# Editing a helical minibinder against a bacterial acylphosphatase

The target is a bacterial acylphosphatase, a small enzyme that hydrolyzes acyl phosphates.

Target sequence: MKEYEIKVCGRVQGVWFRKFTKEKAKETGIKGWVKNLPDGNVLVIAQAEKTDLDTFIDYLKVGPPMARVDKIFTSENNVLSDFDNFSIKY

The binder is a 66-residue miniprotein with two helices.

Starting design: MSERLRELIARAAYKVREYRKLQREVVERFKRGEPSEKLWRRLRRLRNLIRYIFQRIIAEAAREAQ

Structure prediction before any mutation:
């Protein structure tokens, strides 16, 4: 069980990215949340087993149809938060 | 061919190779009498990811043909 902080950079706001992220989190068993950042990027906190996190990140790299993902930055958090679902933060 | 379409094709090819490797491991476990529900779940999820990438390839190729 690991927790990742993921910053997704590119044309990722206004393109249904957060909805896509929530859908794929449910499909891959990810807990955490996603939100838009003021700088135009998207931030994801994702908690799962490493192999599920890797699959989830591959979905993010592809993105929904209208998005263009230029870069993804991933760092592992040292402390596991207590999540029971995956939510969109506004 | 656009860079986005080239990237999607490369990503699909890489994931198909990962799928084949995992599929062999699942089969070998069955042969040893040591099946793993966790590995079957990983295989199914990897198949779903590959399907999504192919859907994106088809859509992007169709858009570029217009």
């Amino acid at each position: 069980m690991k927790e990742y902080e993921i910053k997704v950079c590119g044309r990722v706001q206004g393109v249904w990215f957060r909805k896509f992220t929530k859908e794929k989190a449910k499909e891959t068993g990810i807990k955490g949340w996603v939100k838009n950042l003021p700088d135009g990027n998207v931030l994801v906190i994702a908690q799962a087993e490493k192999t599920d996190l890797d699959t989830f990140i591959d979905y993010l790299k592809v993105g929904p149809p209208m998005a263009r993902v230029d870069k993804i930055f991933t760092s592992e958090n040292n402390v596991l938060s207590d999540f029971d679902n995956f939510s969109i933060k506004y | 061919m656009s860079e986005r379409l080239r990237e999607l094709i490369a990503r699909a090819a890489y994931k198909v190779r990962e799928y084949r490797k995992l599929q062999r491991e699942v089969v070998e476990r069955f042969k040893r009498g040591e099946p793993s529900e966790k590995l079957w779940r990983r295989l199914r999820r990897l198949r779903n990811l590959i399907r999504y990438i192919f859907q994106r390839i088809i859509a992007e190729a169709a858009r570029e043909a217009q």

The site spans the target's helical residues F20 to T28 and T51 to V62, the loop from G63 to A67, and R68 on a strand. It mixes acidic side chains (D52, D54, D58) with nonpolar ones (F20, Y59, V62, P65). All structures and outcomes here are computed, and none has been measured. Each variant is compared with the parent sequence, the best design up to that point.

## R42E

R42E underperforms in silico. On the binder's second helix, R42 rests against target T51. Glutamate keeps that contact and adds a hydrogen bond, but its negative charge may be unwelcome near the target's D52 and D54.

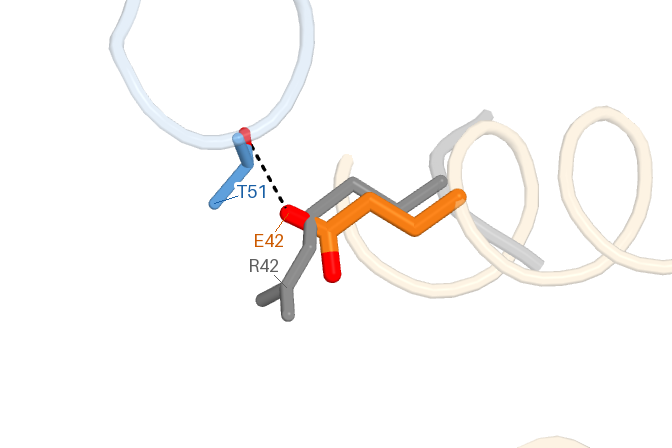
R42E beside T51, with the old side chain gray, the new one orange and target residues blue. The close-ups each come from a single predicted structure, whose polar contacts are dashed; only those that persist from model to model count as bonds in the text.

## R4D/R11N/K15G/R45H

This variant underperforms by a wide margin, and the prediction cannot place it reliably. In the parent, R4 makes no lasting contact, R11 lies against target K61, and K15 and R45 form salt bridges with target D58 and D52. Losing those bridges may hurt, as may glycine within a helix, but the effects cannot be separated.

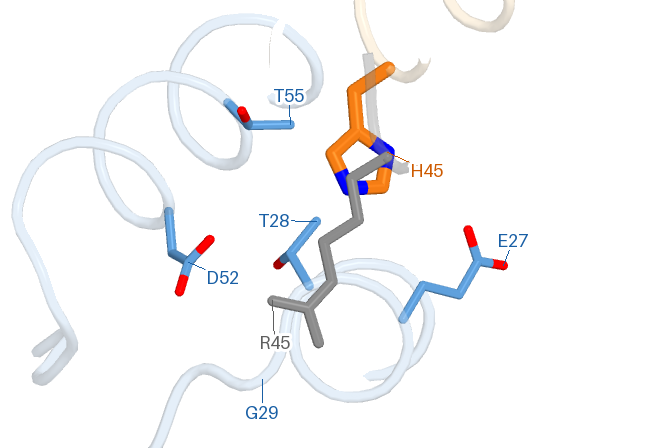
R45H with target E27, T28, D52 and T55.

## R56K

Although it preserves the charge, R56K heavily underperforms. On the second helix, R56 lies across target V62 and P65 and hydrogen-bonds to the P65 backbone. Lysine bonds to the V62 and P64 backbone instead and leaves P65, suggesting that covering this proline matters more than charge.

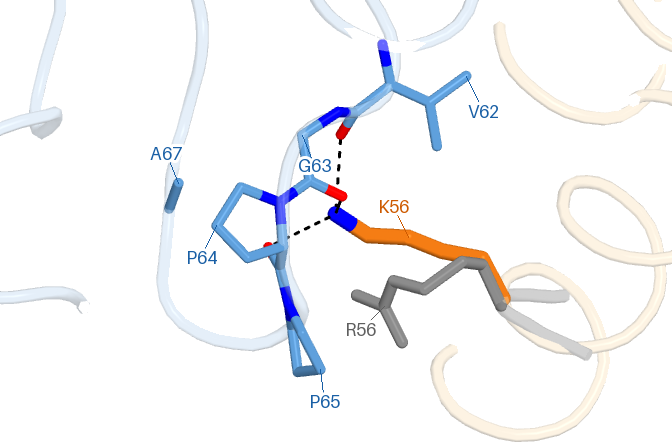
R56K at the target segment from V62 to P65.

## R45N

R45N performs about level with the parent. R45, on the second helix, touches target T28, bonds to the E27 and T28 backbone and pairs with D52. The shorter asparagine only grazes this patch, but binder R41 takes over the D52 salt bridge, which may compensate.

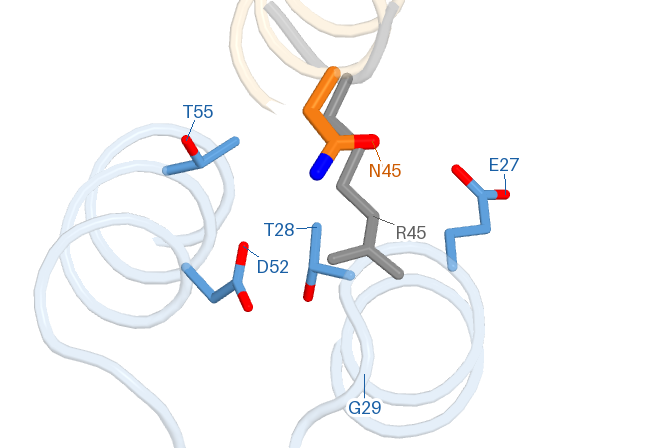
R45N near target E27, T28, D52 and T55.

## K15F

K15F underperforms severely. Phenylalanine still reaches target D58 from the first helix but cannot form lysine's salt bridge, the likely cost. Elsewhere, binder R56 loses its contact with target V62, while binder N48 gains a backbone hydrogen bond with target Y59.

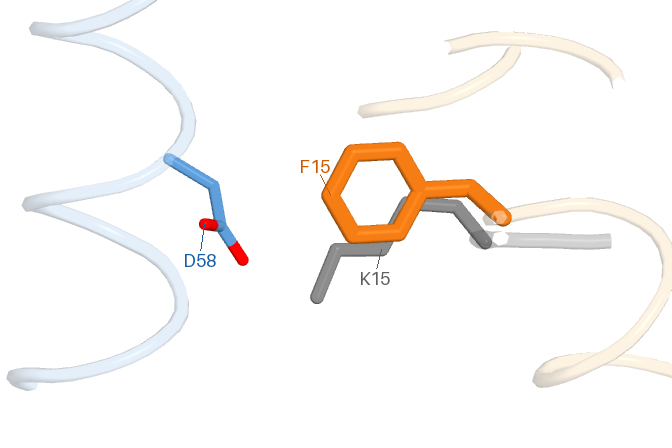
K15F beside target D58.

## E37R/R45F/Q55E/E64D

Together these edits make no appreciable difference. Binder positions 37, 55 and 64 stay clear of the target. F45 leans on target T28 without arginine's polar bonds, and binder R41 again picks up D52. Binder R56 slips off target V62 here too, so that loss alone probably does not explain K15F.

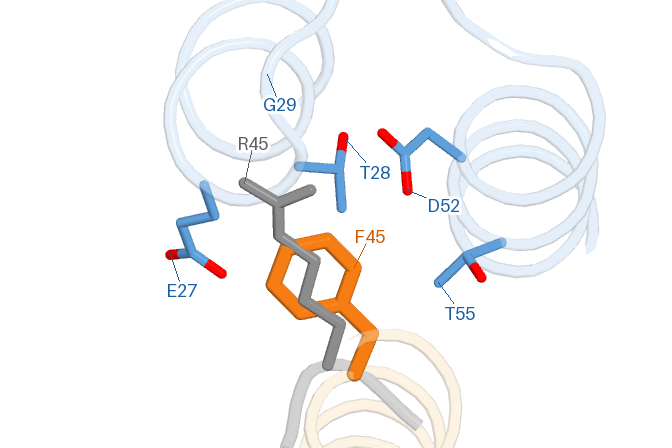
R45F with target E27, T28, D52 and T55.

## L49N

With L49N, the design underperforms sharply. L49 sits midway along the second helix, nestled against target T55, D58 and Y59, with a backbone hydrogen bond to Y59. Asparagine yields no trustworthy binding mode, plausibly because a small polar group cannot replace this central nonpolar contact.

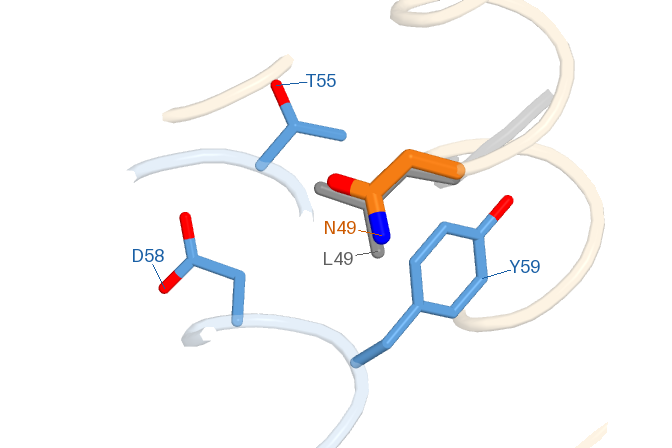
L49N among target T55, D58 and Y59.

## R42T

R42T neither outperforms nor underperforms the parent. Threonine merely brushes target T51 and D52, so arginine's contact with T51 appears dispensable. This supports the reading that R42E suffers from its added negative charge.

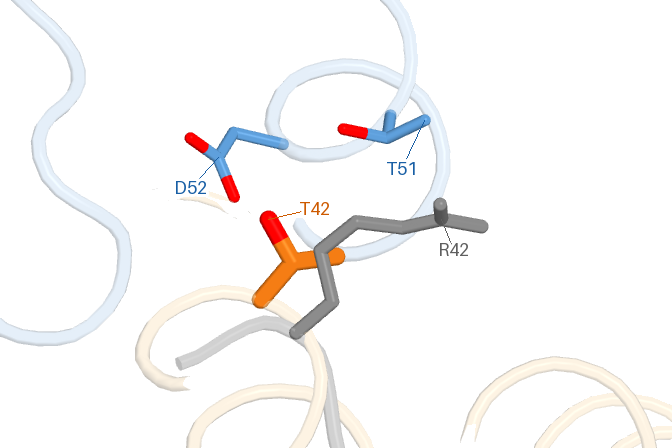
R42T near target T51 and D52.

## N48V

N48V substantially underperforms. Both side chains make only glancing contact with target Y59, but the neighboring binder L49 loses its backbone hydrogen bond to Y59, while R41 gains the D52 salt bridge. Beta-branched valine may disturb the helix locally, though the contacts hardly explain so large a drop.

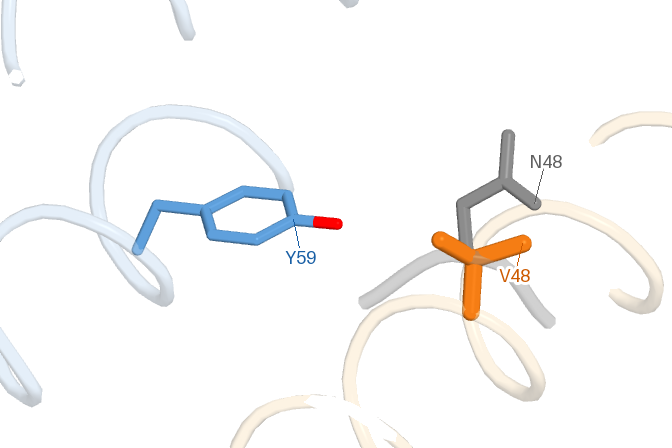
N48V beside target Y59.

## R11Q

The R11Q variant underperforms. On the first helix, R11 presses against target K61 despite their shared positive charge. Glutamine removes that repulsion but also the contact, and only skims V62. The lost surface seems to outweigh any electrostatic relief.

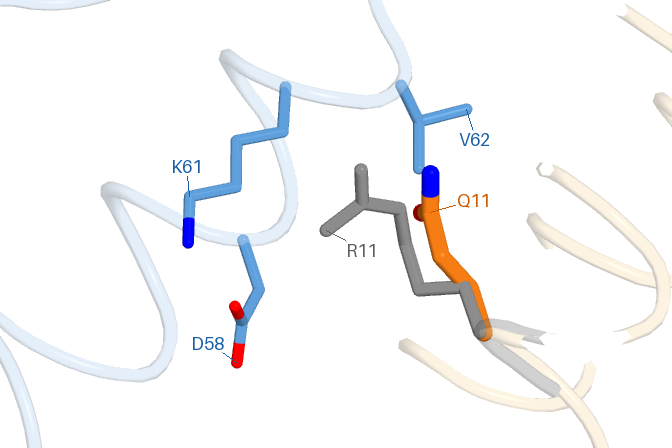
R11Q near target D58, K61 and V62.

## R11D/R42T/L49H/I53M

This combination underperforms badly and has no dependable modelled placement. It replaces the binder residues that meet target K61 (R11), T51 (R42), Y59 (L49) and V62 (I53). R42T is neutral alone, and L49N makes the polar L49H a suspect, but no variant isolates the cause.

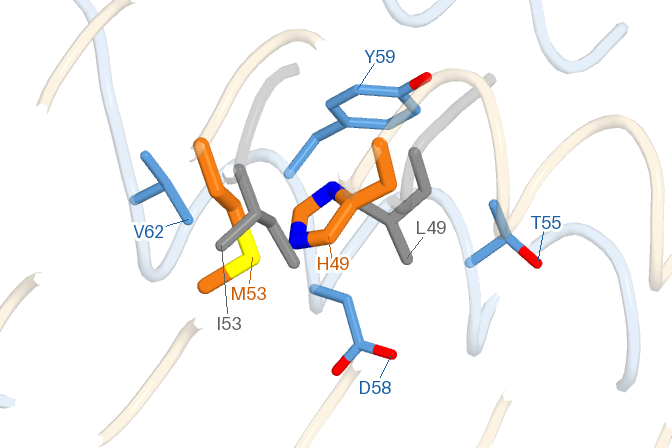
L49H and I53M with target T55, D58, Y59 and V62.

## R42F

R42F leaves performance essentially unchanged. Phenylalanine rests on target T51 as arginine does, and binder R56 gains hydrogen bonds to the target's V62 and G63 backbone. Position 42 thus accepts varied side chains, with only the acidic one faring worse.

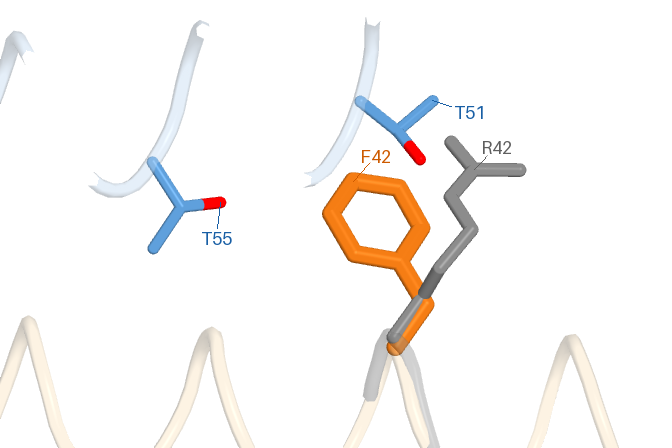
R42F beside target T51 and T55.

## L8G/K15L/R45W/N48V

This variant underperforms by a long way, and its position on the target is uncertain. The edits remove the leucine that meets target V62 and the side chains that pair with D58 and D52. N48V is very costly alone and could suffice to explain the result.

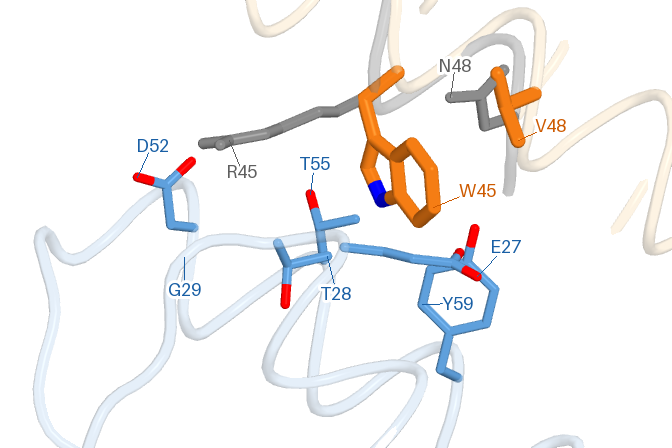
R45W and N48V laid onto the parent's pose, with target E27, T28, D52 and Y59.

## R45L

R45L outperforms the parent in silico and is carried forward. Leucine only lightly contacts target E27, T28, D52 and T55. Binder R41 assumes much of the old arginine's role, pairing with D52 and bonding to the T28 backbone, while binder N48 gains a backbone hydrogen bond with Y59. The D52 handover also occurs in the neutral R45N, so the benefit may come from the added hydrogen bonds or leucine's preference for helices.

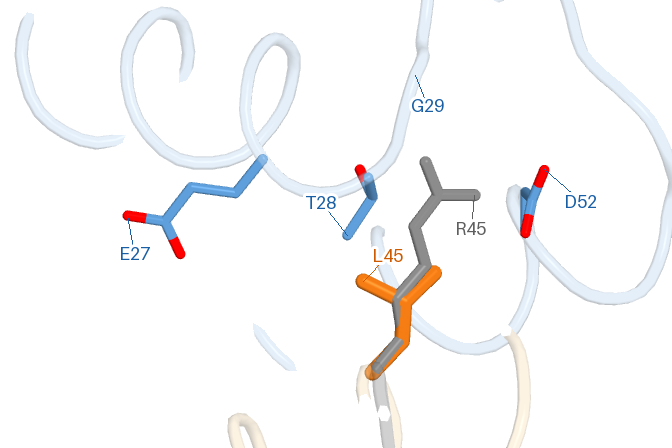
R45L near target E27, T28, G29 and D52.

## R11F

R11F outperforms the R45L parent and joins the parent sequence. In place of a positive charge beside target K61, an aromatic ring lies against D58 and V62. Since glutamine also removes the charge yet underperforms, the gain probably depends on the ring's broad nonpolar contact.

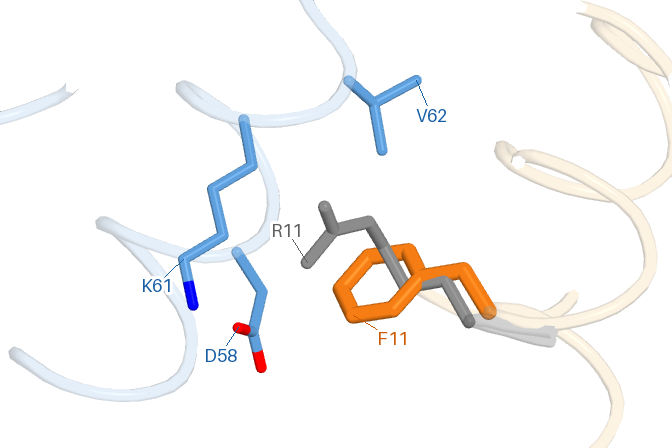
R11F with target D58, K61 and V62.

## E60Q

E60Q is on a par with the R45L/R11F parent. Late in the second helix, E60 just reaches target P65, and glutamine makes no persistent contact. So marginal a contact apparently contributes little.

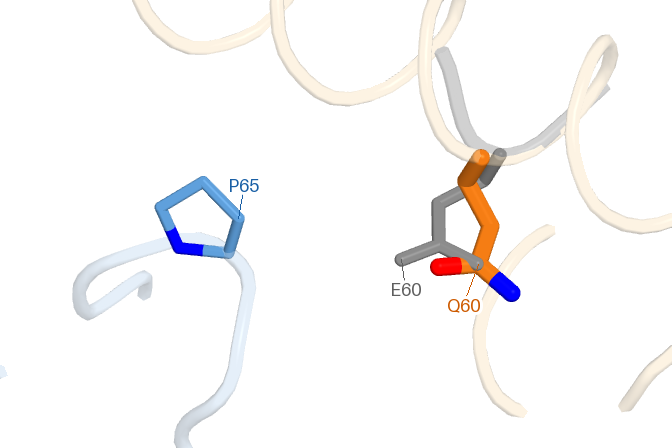
E60Q near target P65.

## E7R

Performance holds steady with E7R. The edit breaks a salt bridge between the first helix and target R68, and the new arginine finds no partner. Such a peripheral ion pair may be worth little because water competes for both charges.

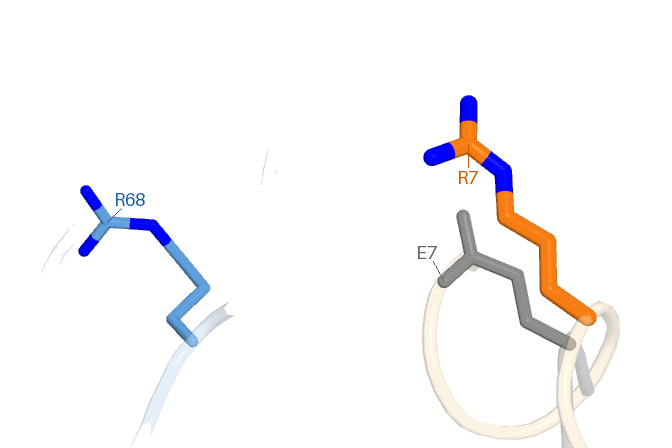
E7R near target R68.

## N48K

N48K roughly matches the parent. The backbone hydrogen bond between binder position 48 and target Y59 gives way to a faint contact. Lysine suits helices better than valine, which may explain their different results, although the two are tested on different parents.

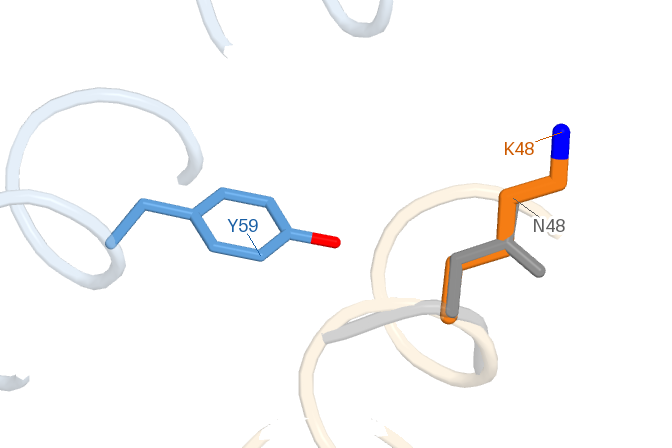
N48K beside target Y59.

## Y14E/L46R/R56M/A59W

This variant outperforms its parent and becomes the new parent sequence. Binder position 14 remains off the interface. L46 makes no lasting contact, whereas R46 lies along target T55, hydrogen-bonds to it and forms a salt bridge with D58.

At the target loop, M56 gives up arginine's hydrogen bond but, unlike lysine, still covers both V62 and P65. W59 adds a ring against P65, which alanine does not reach, and binder F11 now also meets target K61. The gain could come from the acidic patch, the loop or both, and no single edit can be credited.

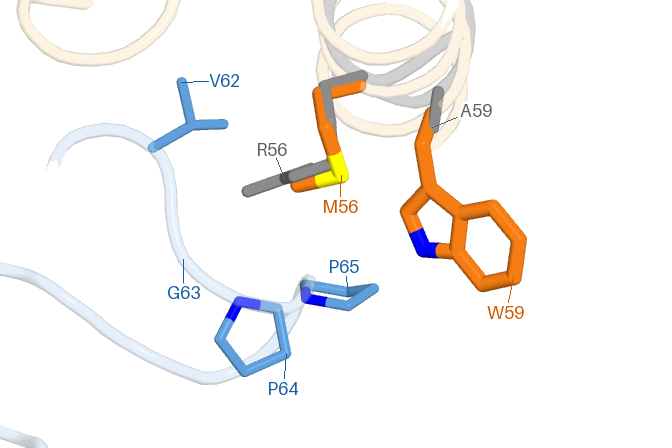
R56M and A59W with target V62, G63, P64 and P65.

## The resulting design

The best design overall carries R11F/Y14E/R45L/L46R/R56M/A59W. It far outperforms the starting design in silico, and its interface is predicted with confidence.

Final design: MSERLRELIAFAAEKVREYRKLQREVVERFKRGEPSEKLWRRLRLRRNLIRYIFQMIIWEAAREAQ

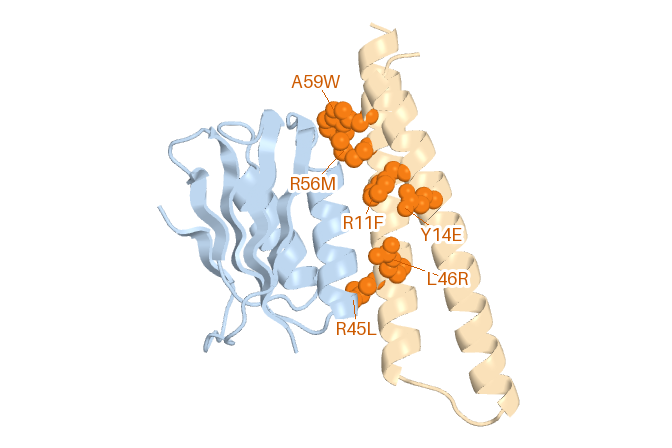
The whole final complex, with the target pale blue, the binder pale orange and side chains that differ from the start as orange spheres.

## What this target wants from a binder

The predictions favor a largely nonpolar center. Binder L49 meets target D58 and Y59, and an aromatic residue at position 11 covers D58, K61 and V62. Binder Y52, never edited, contacts target F20, Y59 and V62. At the loop, the favored side chains at position 56 cover both V62 and P65, with W59 adding to that cover in the best design.

Around this center, the predictions favor positive charges facing the target's acids: binder K15 and R46 at D58, and R41 at D52. Support is strongest for K15, since R46 arrives with other edits and R41 is never changed. Leucine does best at position 45, while positions 7 and 60 tolerate the substitutions tried.

The predictions disfavor a polar residue at 49, loss of the charge at 15, glutamine at 11, lysine at 56, valine at 48 and an acid at 42. An added hydrogen bond or a conserved charge does not by itself improve predicted binding at this site.